# Designing a minibinder for a dihydroneopterin aldolase/epimerase domain-containing protein

The target is a dihydroneopterin aldolase/epimerase domain-containing protein from Chitinophagaceae.

Target sequence: MLTVSLDSIKLLAPHGLYPQEHILGNSFEVDVDVNLPDAQPWPFADYTLIQQTVTKIFNKEGQLLESFVYNIHSALKELFPVSITVRVAVRKLNPPMPGVVGYAQVCYEK

Starting binder: SNSSKKKKNHITEEQFEKLLEEAKKRYREIYKKYGKETSEENEKDLERQIKAYYKLALDEPDYPVERFRKALEEFMDRAEKKVKGQ

The predicted pose of the binder on its target:
């Protein structure tokens, strides 16, 4: 199996998904794995297109973490229908919750 | 026509289709250049990715054909490096 990955795509929400995040920052990370058949010639999956697709979807107003994950996954599955699986993980860094939590993550692989 | 409401410099569907056919031809030439075989499925995968770039361009208020040509050339350069390194 050949895996094309972009790990820790760093994104900053231009106007925050939640008003209180102004003080703590509004940083997100996205991981993408596109798992492709190990067949010659190997399928080409363009890193730059993946990054631009993720960025475009992220910039949509009013999305929840789950919505980002599903929308990114759906777009990448449509883009790479030969993929065995696509894994998408979206992390919100320093989430507004009690305790010391580095990030909250929603992940989907199918 | 609705030219007063559209950007003059935006890539048209006709321009895109011409660039797409040129890219498909270049892709086949790349495989031949490196003595490797391709498939109809690989060409369809390439076309799908180029169409995705076009959809991204359509979402911009101003996206000249020369900007798209440059982005497509860079994409094809990355594709060539992948074929060469297989």
């Amino acid at each position: 199996m050949l895996t094309v990955s972009l790990d820790s795509i760093k994104l900053l929400a231009p106007h925050g998904l939640y008003p209180q995040e102004h003080i703590l920052g509004n940083s997100f990370e996205v991981d993408v794995d596109v798992n492709l058949p190990d067949a010659q010639p190997w399928p080409f999956a363009d890193y730059t297109l993946i990054q631009q697709t993720v960025t475009k979807i992220f910039n949509k107003e009013g999305q929840l973490l789950e919505s980002f994950v599903y929308n990114i996954h759906s777009a990448l599955k449509e883009l790479f229908p030969v993929s065995i699986t696509v894994r998408v993980a979206v992390r919100k860094l320093n989430p507004p919750m009690p305790g010391v939590v580095g990030y909250a993550q929603v992940c989907y692989e199918k | 026509s609705n030219s007063s409401k559209k950007k003059k410099n935006h890539i048209t569907e006709e321009q895109f289709e011409k660039l797409l056919e040129e890219a498909k031809k270049r892709y086949r030439e790349i495989y031949k250049k490196y003595g490797k075989e391709t498939s109809e499925e690989n060409e369809k995968d390439l076309e799908r990715q180029i169409k995705a770039y076009y959809k991204l361009a359509l979402d911009e208020p101003d996206y000249p054909v020369e900007r798209f040509r440059k982005a497509l050339e860079e994409f094809m350069d990355r594709a060539e490096k992948k074929v060469k390194g297989q």

All structures and binding outcomes here are computed, not measured.

## E41R, N42Q and R78E

With E41R, N42Q and R78E, predicted binding falls sharply from the starting design, and no reliable pose emerges. In the binder's helix 2, E41 has no steady contact and N42 only grazes target P41 and P43. Binder R78, in helix 3, forms a salt bridge with target D46 and packs against target T48. Glutamate there would face a like charge, a plausible cause, though the substitutions are not tested separately.

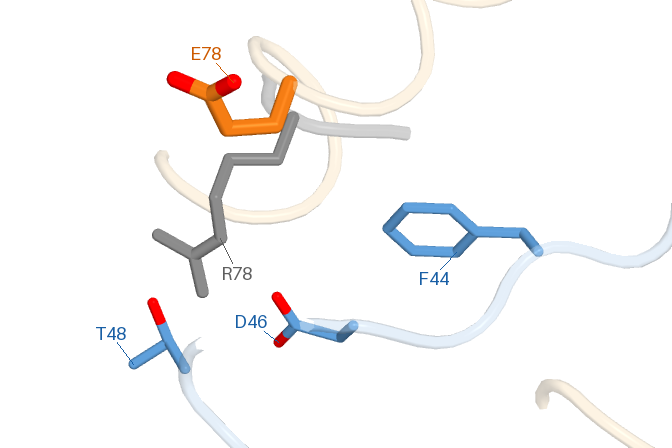
R78E laid onto the earlier pose near target F44, D46 and T48, with the old side chain gray, the new one orange and target residues blue. In every panel, a dashed line is a polar contact in that particular model; only those that persist from model to model count as bonds in the text.

## Q49R

The modelled outcome of Q49R is a large loss. Binder Q49, in helix 2, hydrogen-bonds to the backbone of target F44 and D46 while resting against target L49 and F80. Arginine is longer and charged, and probably cannot fit the same space. The complex becomes too uncertain to read new contacts.

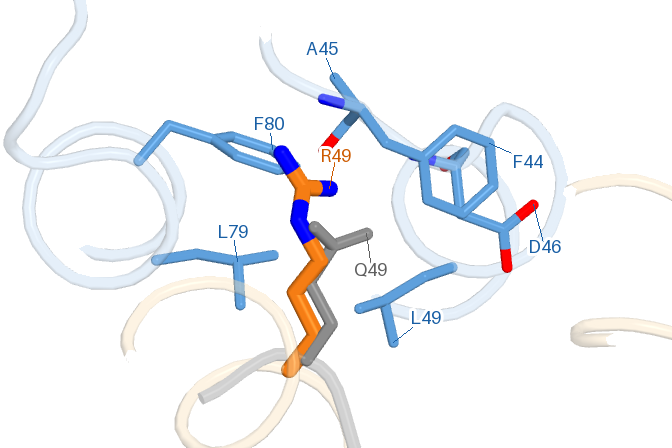
Q49R laid onto the earlier pose, with target F44, D46, L49 and F80.

## E41Y, R48K and L56R

Predicted binding deteriorates badly with E41Y, R48K and L56R, leaving no dependable pose. Along the binder's helix 2, R48 lies against target L79 and P81, and L56 against target Q52 and K56. Arginine at 56 would bring positive charge beside that lysine, although either companion substitution could contribute.

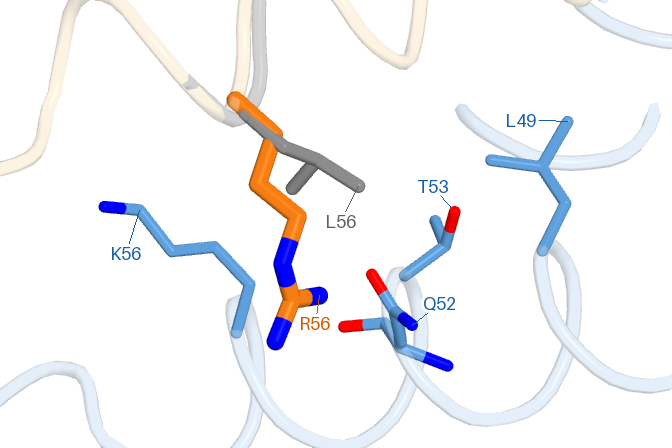
L56R laid onto the earlier pose, with target L49, Q52, T53 and K56.

## Y53F

When Y53F is modelled, the complex is strongly destabilized and the binder's placement is uncertain. Binder Y53, in helix 2, packs on target L49 and hydrogen-bonds to its backbone and to target D46. Phenylalanine keeps the ring and removes only the hydroxyl, so those polar bonds appear essential.

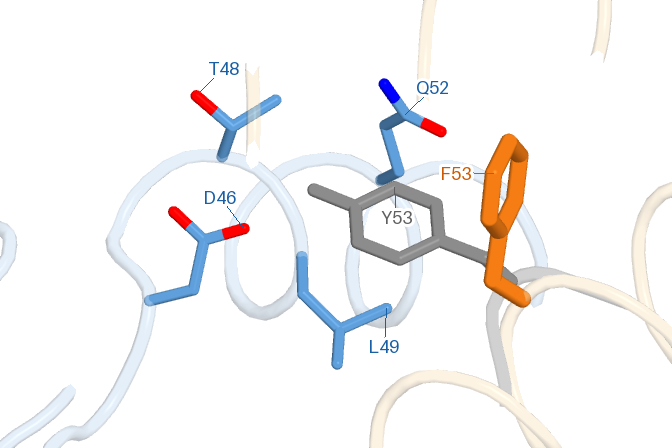
Y53F laid onto the earlier pose, with target D46, T48, L49 and Q52.

## E41D, D45S and A79G

After E41D, D45S and A79G, expected affinity is lower. Binder position 41 still has no steady partner, and serine gives up D45's faint contact with target V82. In helix 3, A79 packs on target F44, whereas glycine only brushes target W42.

Binder Y27, Y31 and L46 gain packing on W42, but binder F75 leaves F44 and binder Q86 leaves W42. The new contacts apparently do not make up for the old ones.

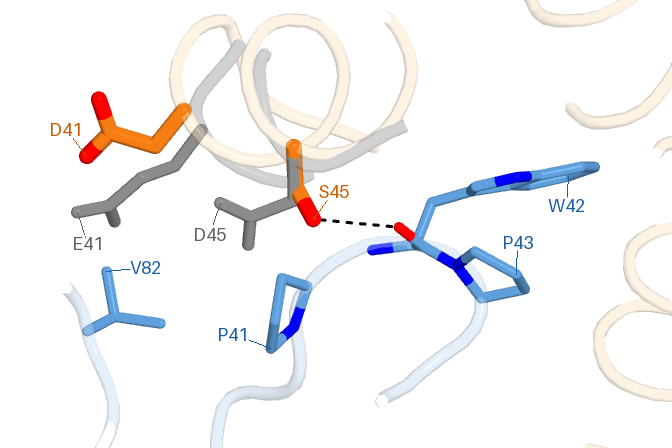
D45S and E41D, with target P41, W42, P43 and V82.

## D45N

My read on D45N is a predicted gain in affinity. Where the helix 2 aspartate barely reaches target V82, asparagine hydrogen-bonds to the backbone of target F44. Its amide can donate a hydrogen bond, which a charged aspartate cannot, and this probably explains the gain. Binder R48 also trades packing on target L79 for a bond to its backbone, while binder Q86 loses packing on target P41. This candidate becomes the working design.

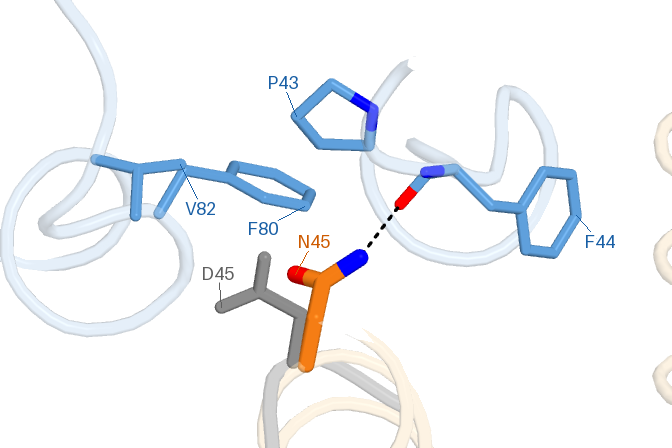
D45N, with target P43, F44, F80 and V82.

## Y53R

Per the model, Y53R moves binding far below the working design. Arginine makes a salt bridge with target D46 and hydrogen bonds to target T48 and Q52, but loses tyrosine's packing and backbone bond at target L49. Binder R48 also loses its bond to target L79, and binder R78 its packing on T48. Together with Y53F, this suggests the site needs a ring and a hydroxyl together.

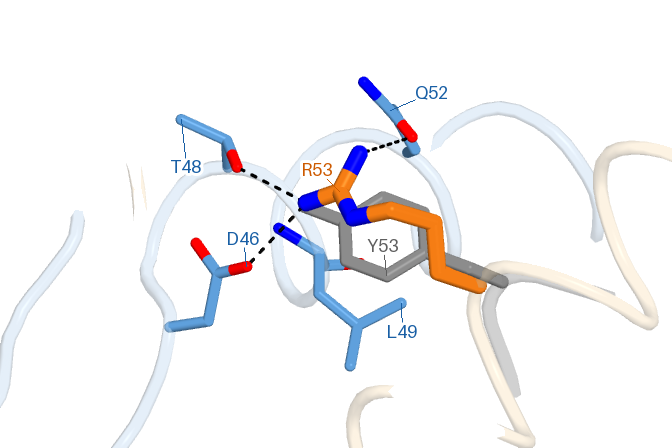
Y53R, with target D46, T48, L49 and Q52.

## N45H, R48F and D59E

The computed outcome of N45H, R48F and D59E is a steep loss, with no trustworthy pose. Bulky rings replace binder N45 and R48, which bond to the backbone of target F44 and L79. Glutamate lengthens helix 2's D59, the starting design's salt-bridge partner for target K56. Any of these could upset the fit.

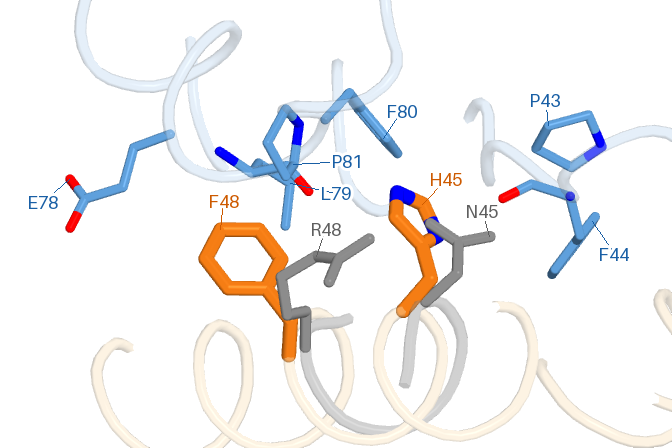
N45H and R48F laid onto the earlier pose, with target F44, L79, F80 and P81.

## S39L, R48V and Q86M

Predicted binding weakens with S39L, R48V and Q86M. In the binder's loops, slight contacts become real packing: L39 on target P41, and M86 on target P41 and W42. Binder V48 packs on target L79 but cannot make arginine's backbone bond, and it loses target P81. Those losses may outweigh the added hydrophobic contact.

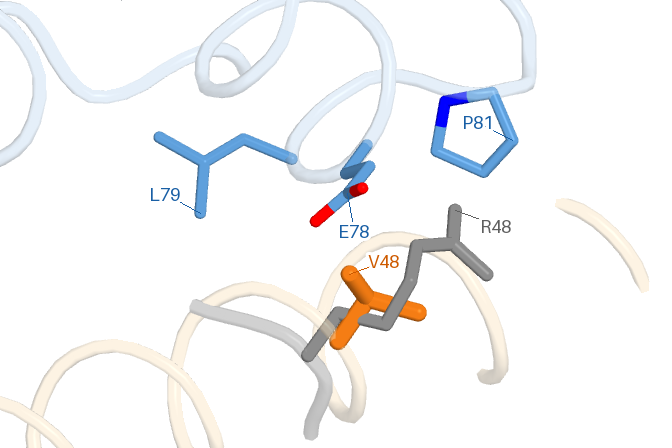
R48V, with target E78, L79 and P81.

## Q49L

When Q49L is modelled, the complex is heavily destabilized and no clear pose remains. Leucine is close to glutamine in size, but its side chain cannot hydrogen-bond to the backbone of target F44 and D46. Hydrophobic bulk alone seems insufficient here.

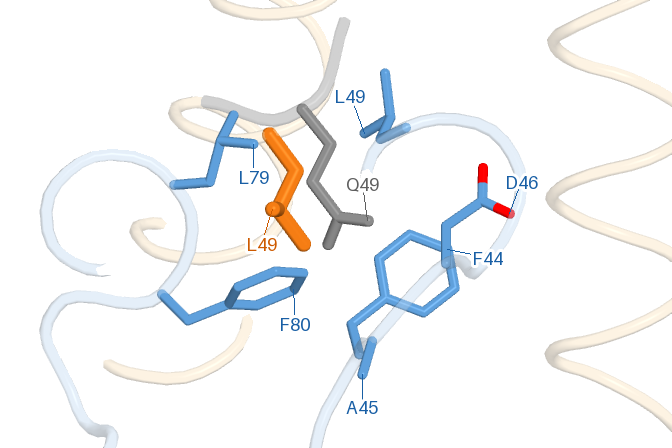
Q49L, with target F44, D46, L49 and F80.

## E37M, R48A and Y53R

After E37M, R48A and Y53R, expected affinity is much lower. Binder loop position 37 skims target P41 either way. Binder A48 keeps target P81 but loses the bond to target L79, against which binder A52 now packs. Binder R53 pairs with target D46, bonds to target Q52 and packs on target L49, yet again lacks tyrosine's backbone bond. Y53R alone is already costly, so it may account for much of this.

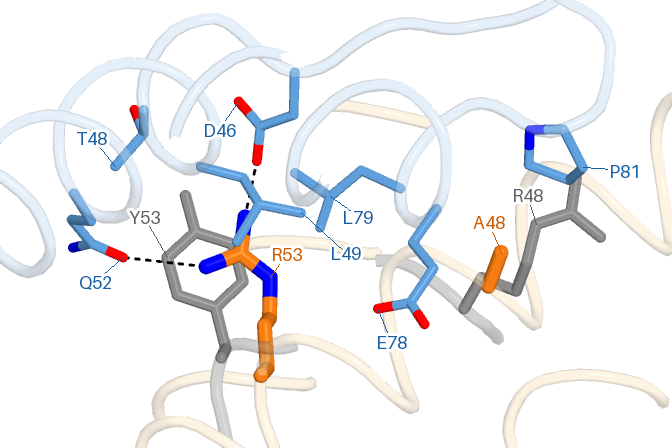
Y53R and R48A, with target D46, L49, Q52, L79 and P81.

## Q49N

I read Q49N as a large predicted loss, with the pose unresolved. Asparagine keeps the amide but is one methylene shorter, probably too short to reach the backbone of target F44 and D46. Taken with arginine and leucine, it implies that both length and chemistry matter.

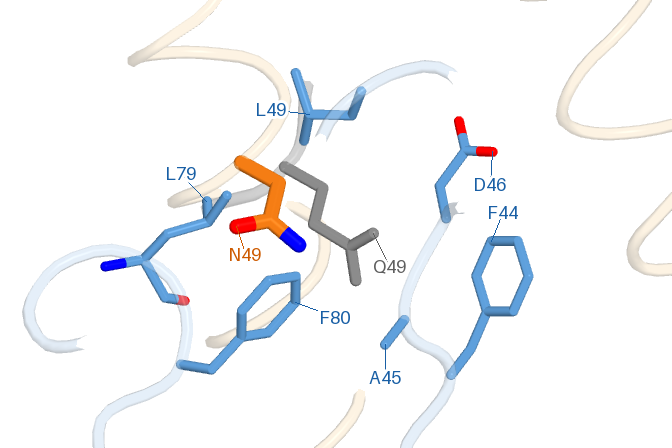
Q49N laid onto the earlier pose, with target F44, D46, L49 and F80.

## K36F, S39T and K82H

Per the model, binding moves upward with K36F, S39T and K82H. Binder loop residue K36 has no steady partner, whereas phenylalanine packs on target Q40 and P41. Binder T39 drops serine's marginal contact with P41. In helix 3, H82 keeps lysine's packing on target F44 and adds both packing and a backbone hydrogen bond at target W42. Binder Q86 regains P41.

Rings plausibly suit this proline-rich, aromatic loop, but no substitution can be credited alone. All three join D45N in the working design.

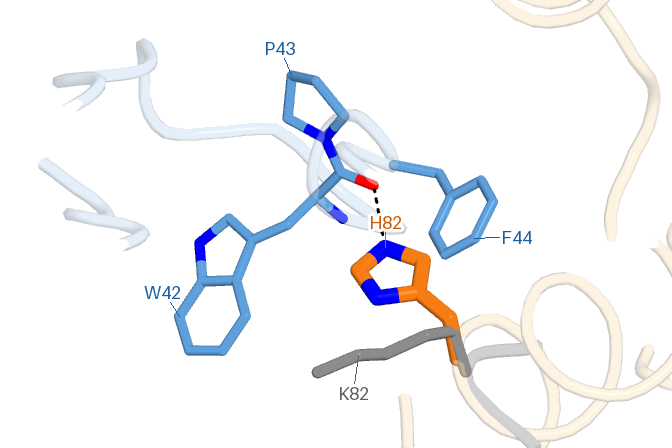
K82H, with target W42, P43 and F44.

## F36Y

The modelled outcome of F36Y is essentially no change. Tyrosine preserves the packing on target Q40 and P41 and adds a hydrogen bond to Q40. That bond may merely replace one to water. The working design keeps phenylalanine.

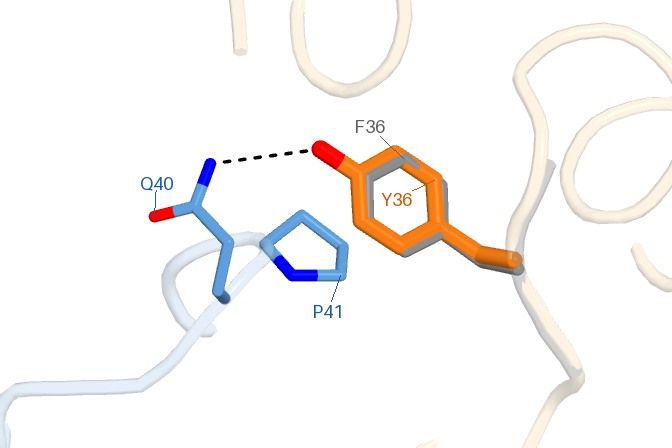
F36Y, with target Q40 and P41.

## Q49L, D59Q and H82F

Predicted binding deteriorates greatly with Q49L, D59Q and H82F. The binder's new leucine packs on target L49 and F80, but loses glutamine's backbone bonds and its contact with target L79. Binder Q59 hardly reaches target K56, where aspartate packs. Binder F82 lies on target P43 and F44 without histidine's hold on target W42, and binder F36 leaves target Q40. Given its earlier result alone, Q49L could explain much of the drop.

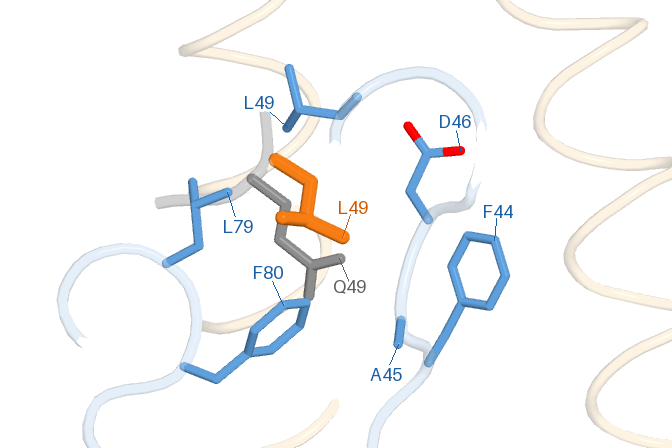
Q49L, with target F44, D46, L49 and F80.

## R48L, L56Q and R78Y

When R48L, L56Q and R78Y are modelled, the complex is severely destabilized and has no credible pose. Leucine cannot make binder R48's bond to target L79, glutamine puts a polar group where binder L56 packs on target K56, and tyrosine cannot replace binder R78's salt bridge with target D46. Their separate costs are unknown.

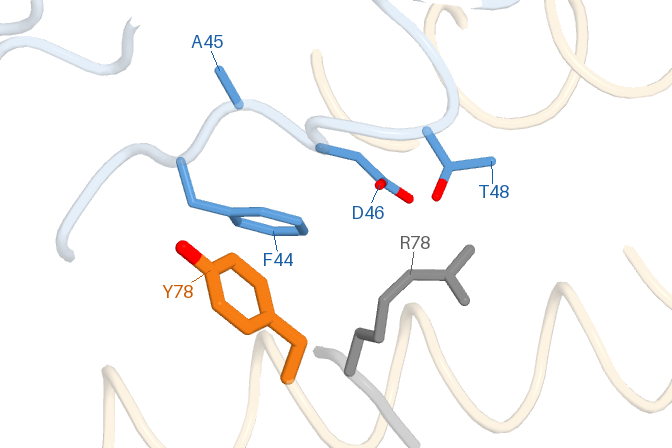
R78Y, with target F44, A45, D46 and T48.

## The final design

The best design overall carries K36F, S39T, D45N and K82H. It is predicted to bind far better than the start, with a confidently modelled interface.

Final binder: SNSSKKKKNHITEEQFEKLLEEAKKRYREIYKKYGFETTEENEKNLERQIKAYYKLALDEPDYPVERFRKALEEFMDRAEKHVKGQ

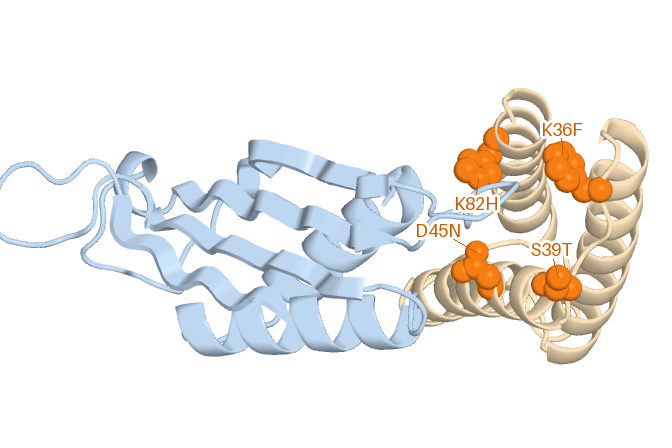
The final complex, with the target pale blue, the binder pale orange and side chains that differ from the start as orange spheres.

## What this target wants from a binder

The predictions favor well-placed hydrogen bonds to the target's backbone, surrounded by packing. The clearest preferences are in the binder's helix 2: glutamine at 49 for target F44 and D46, tyrosine at 53 for target D46 and L49, and asparagine at 45 for target F44.

Evidence from combined substitutions is less direct. It favors arginine at binder 48 against target L79 and P81, arginine at 78 opposite target D46, and leucine at 56 with aspartate at 59 beside target K56. Along the target's Q40–F44 loop, it favors histidine at binder 82 and alanine at 79, while phenylalanine and tyrosine serve about equally at 36.

The predictions argue against changing the length or amide of binder Q49, removing the ring or hydroxyl of binder Y53, and trading backbone bonds for hydrophobic contact. Placing like charges beside target D46 or K56 also looks risky.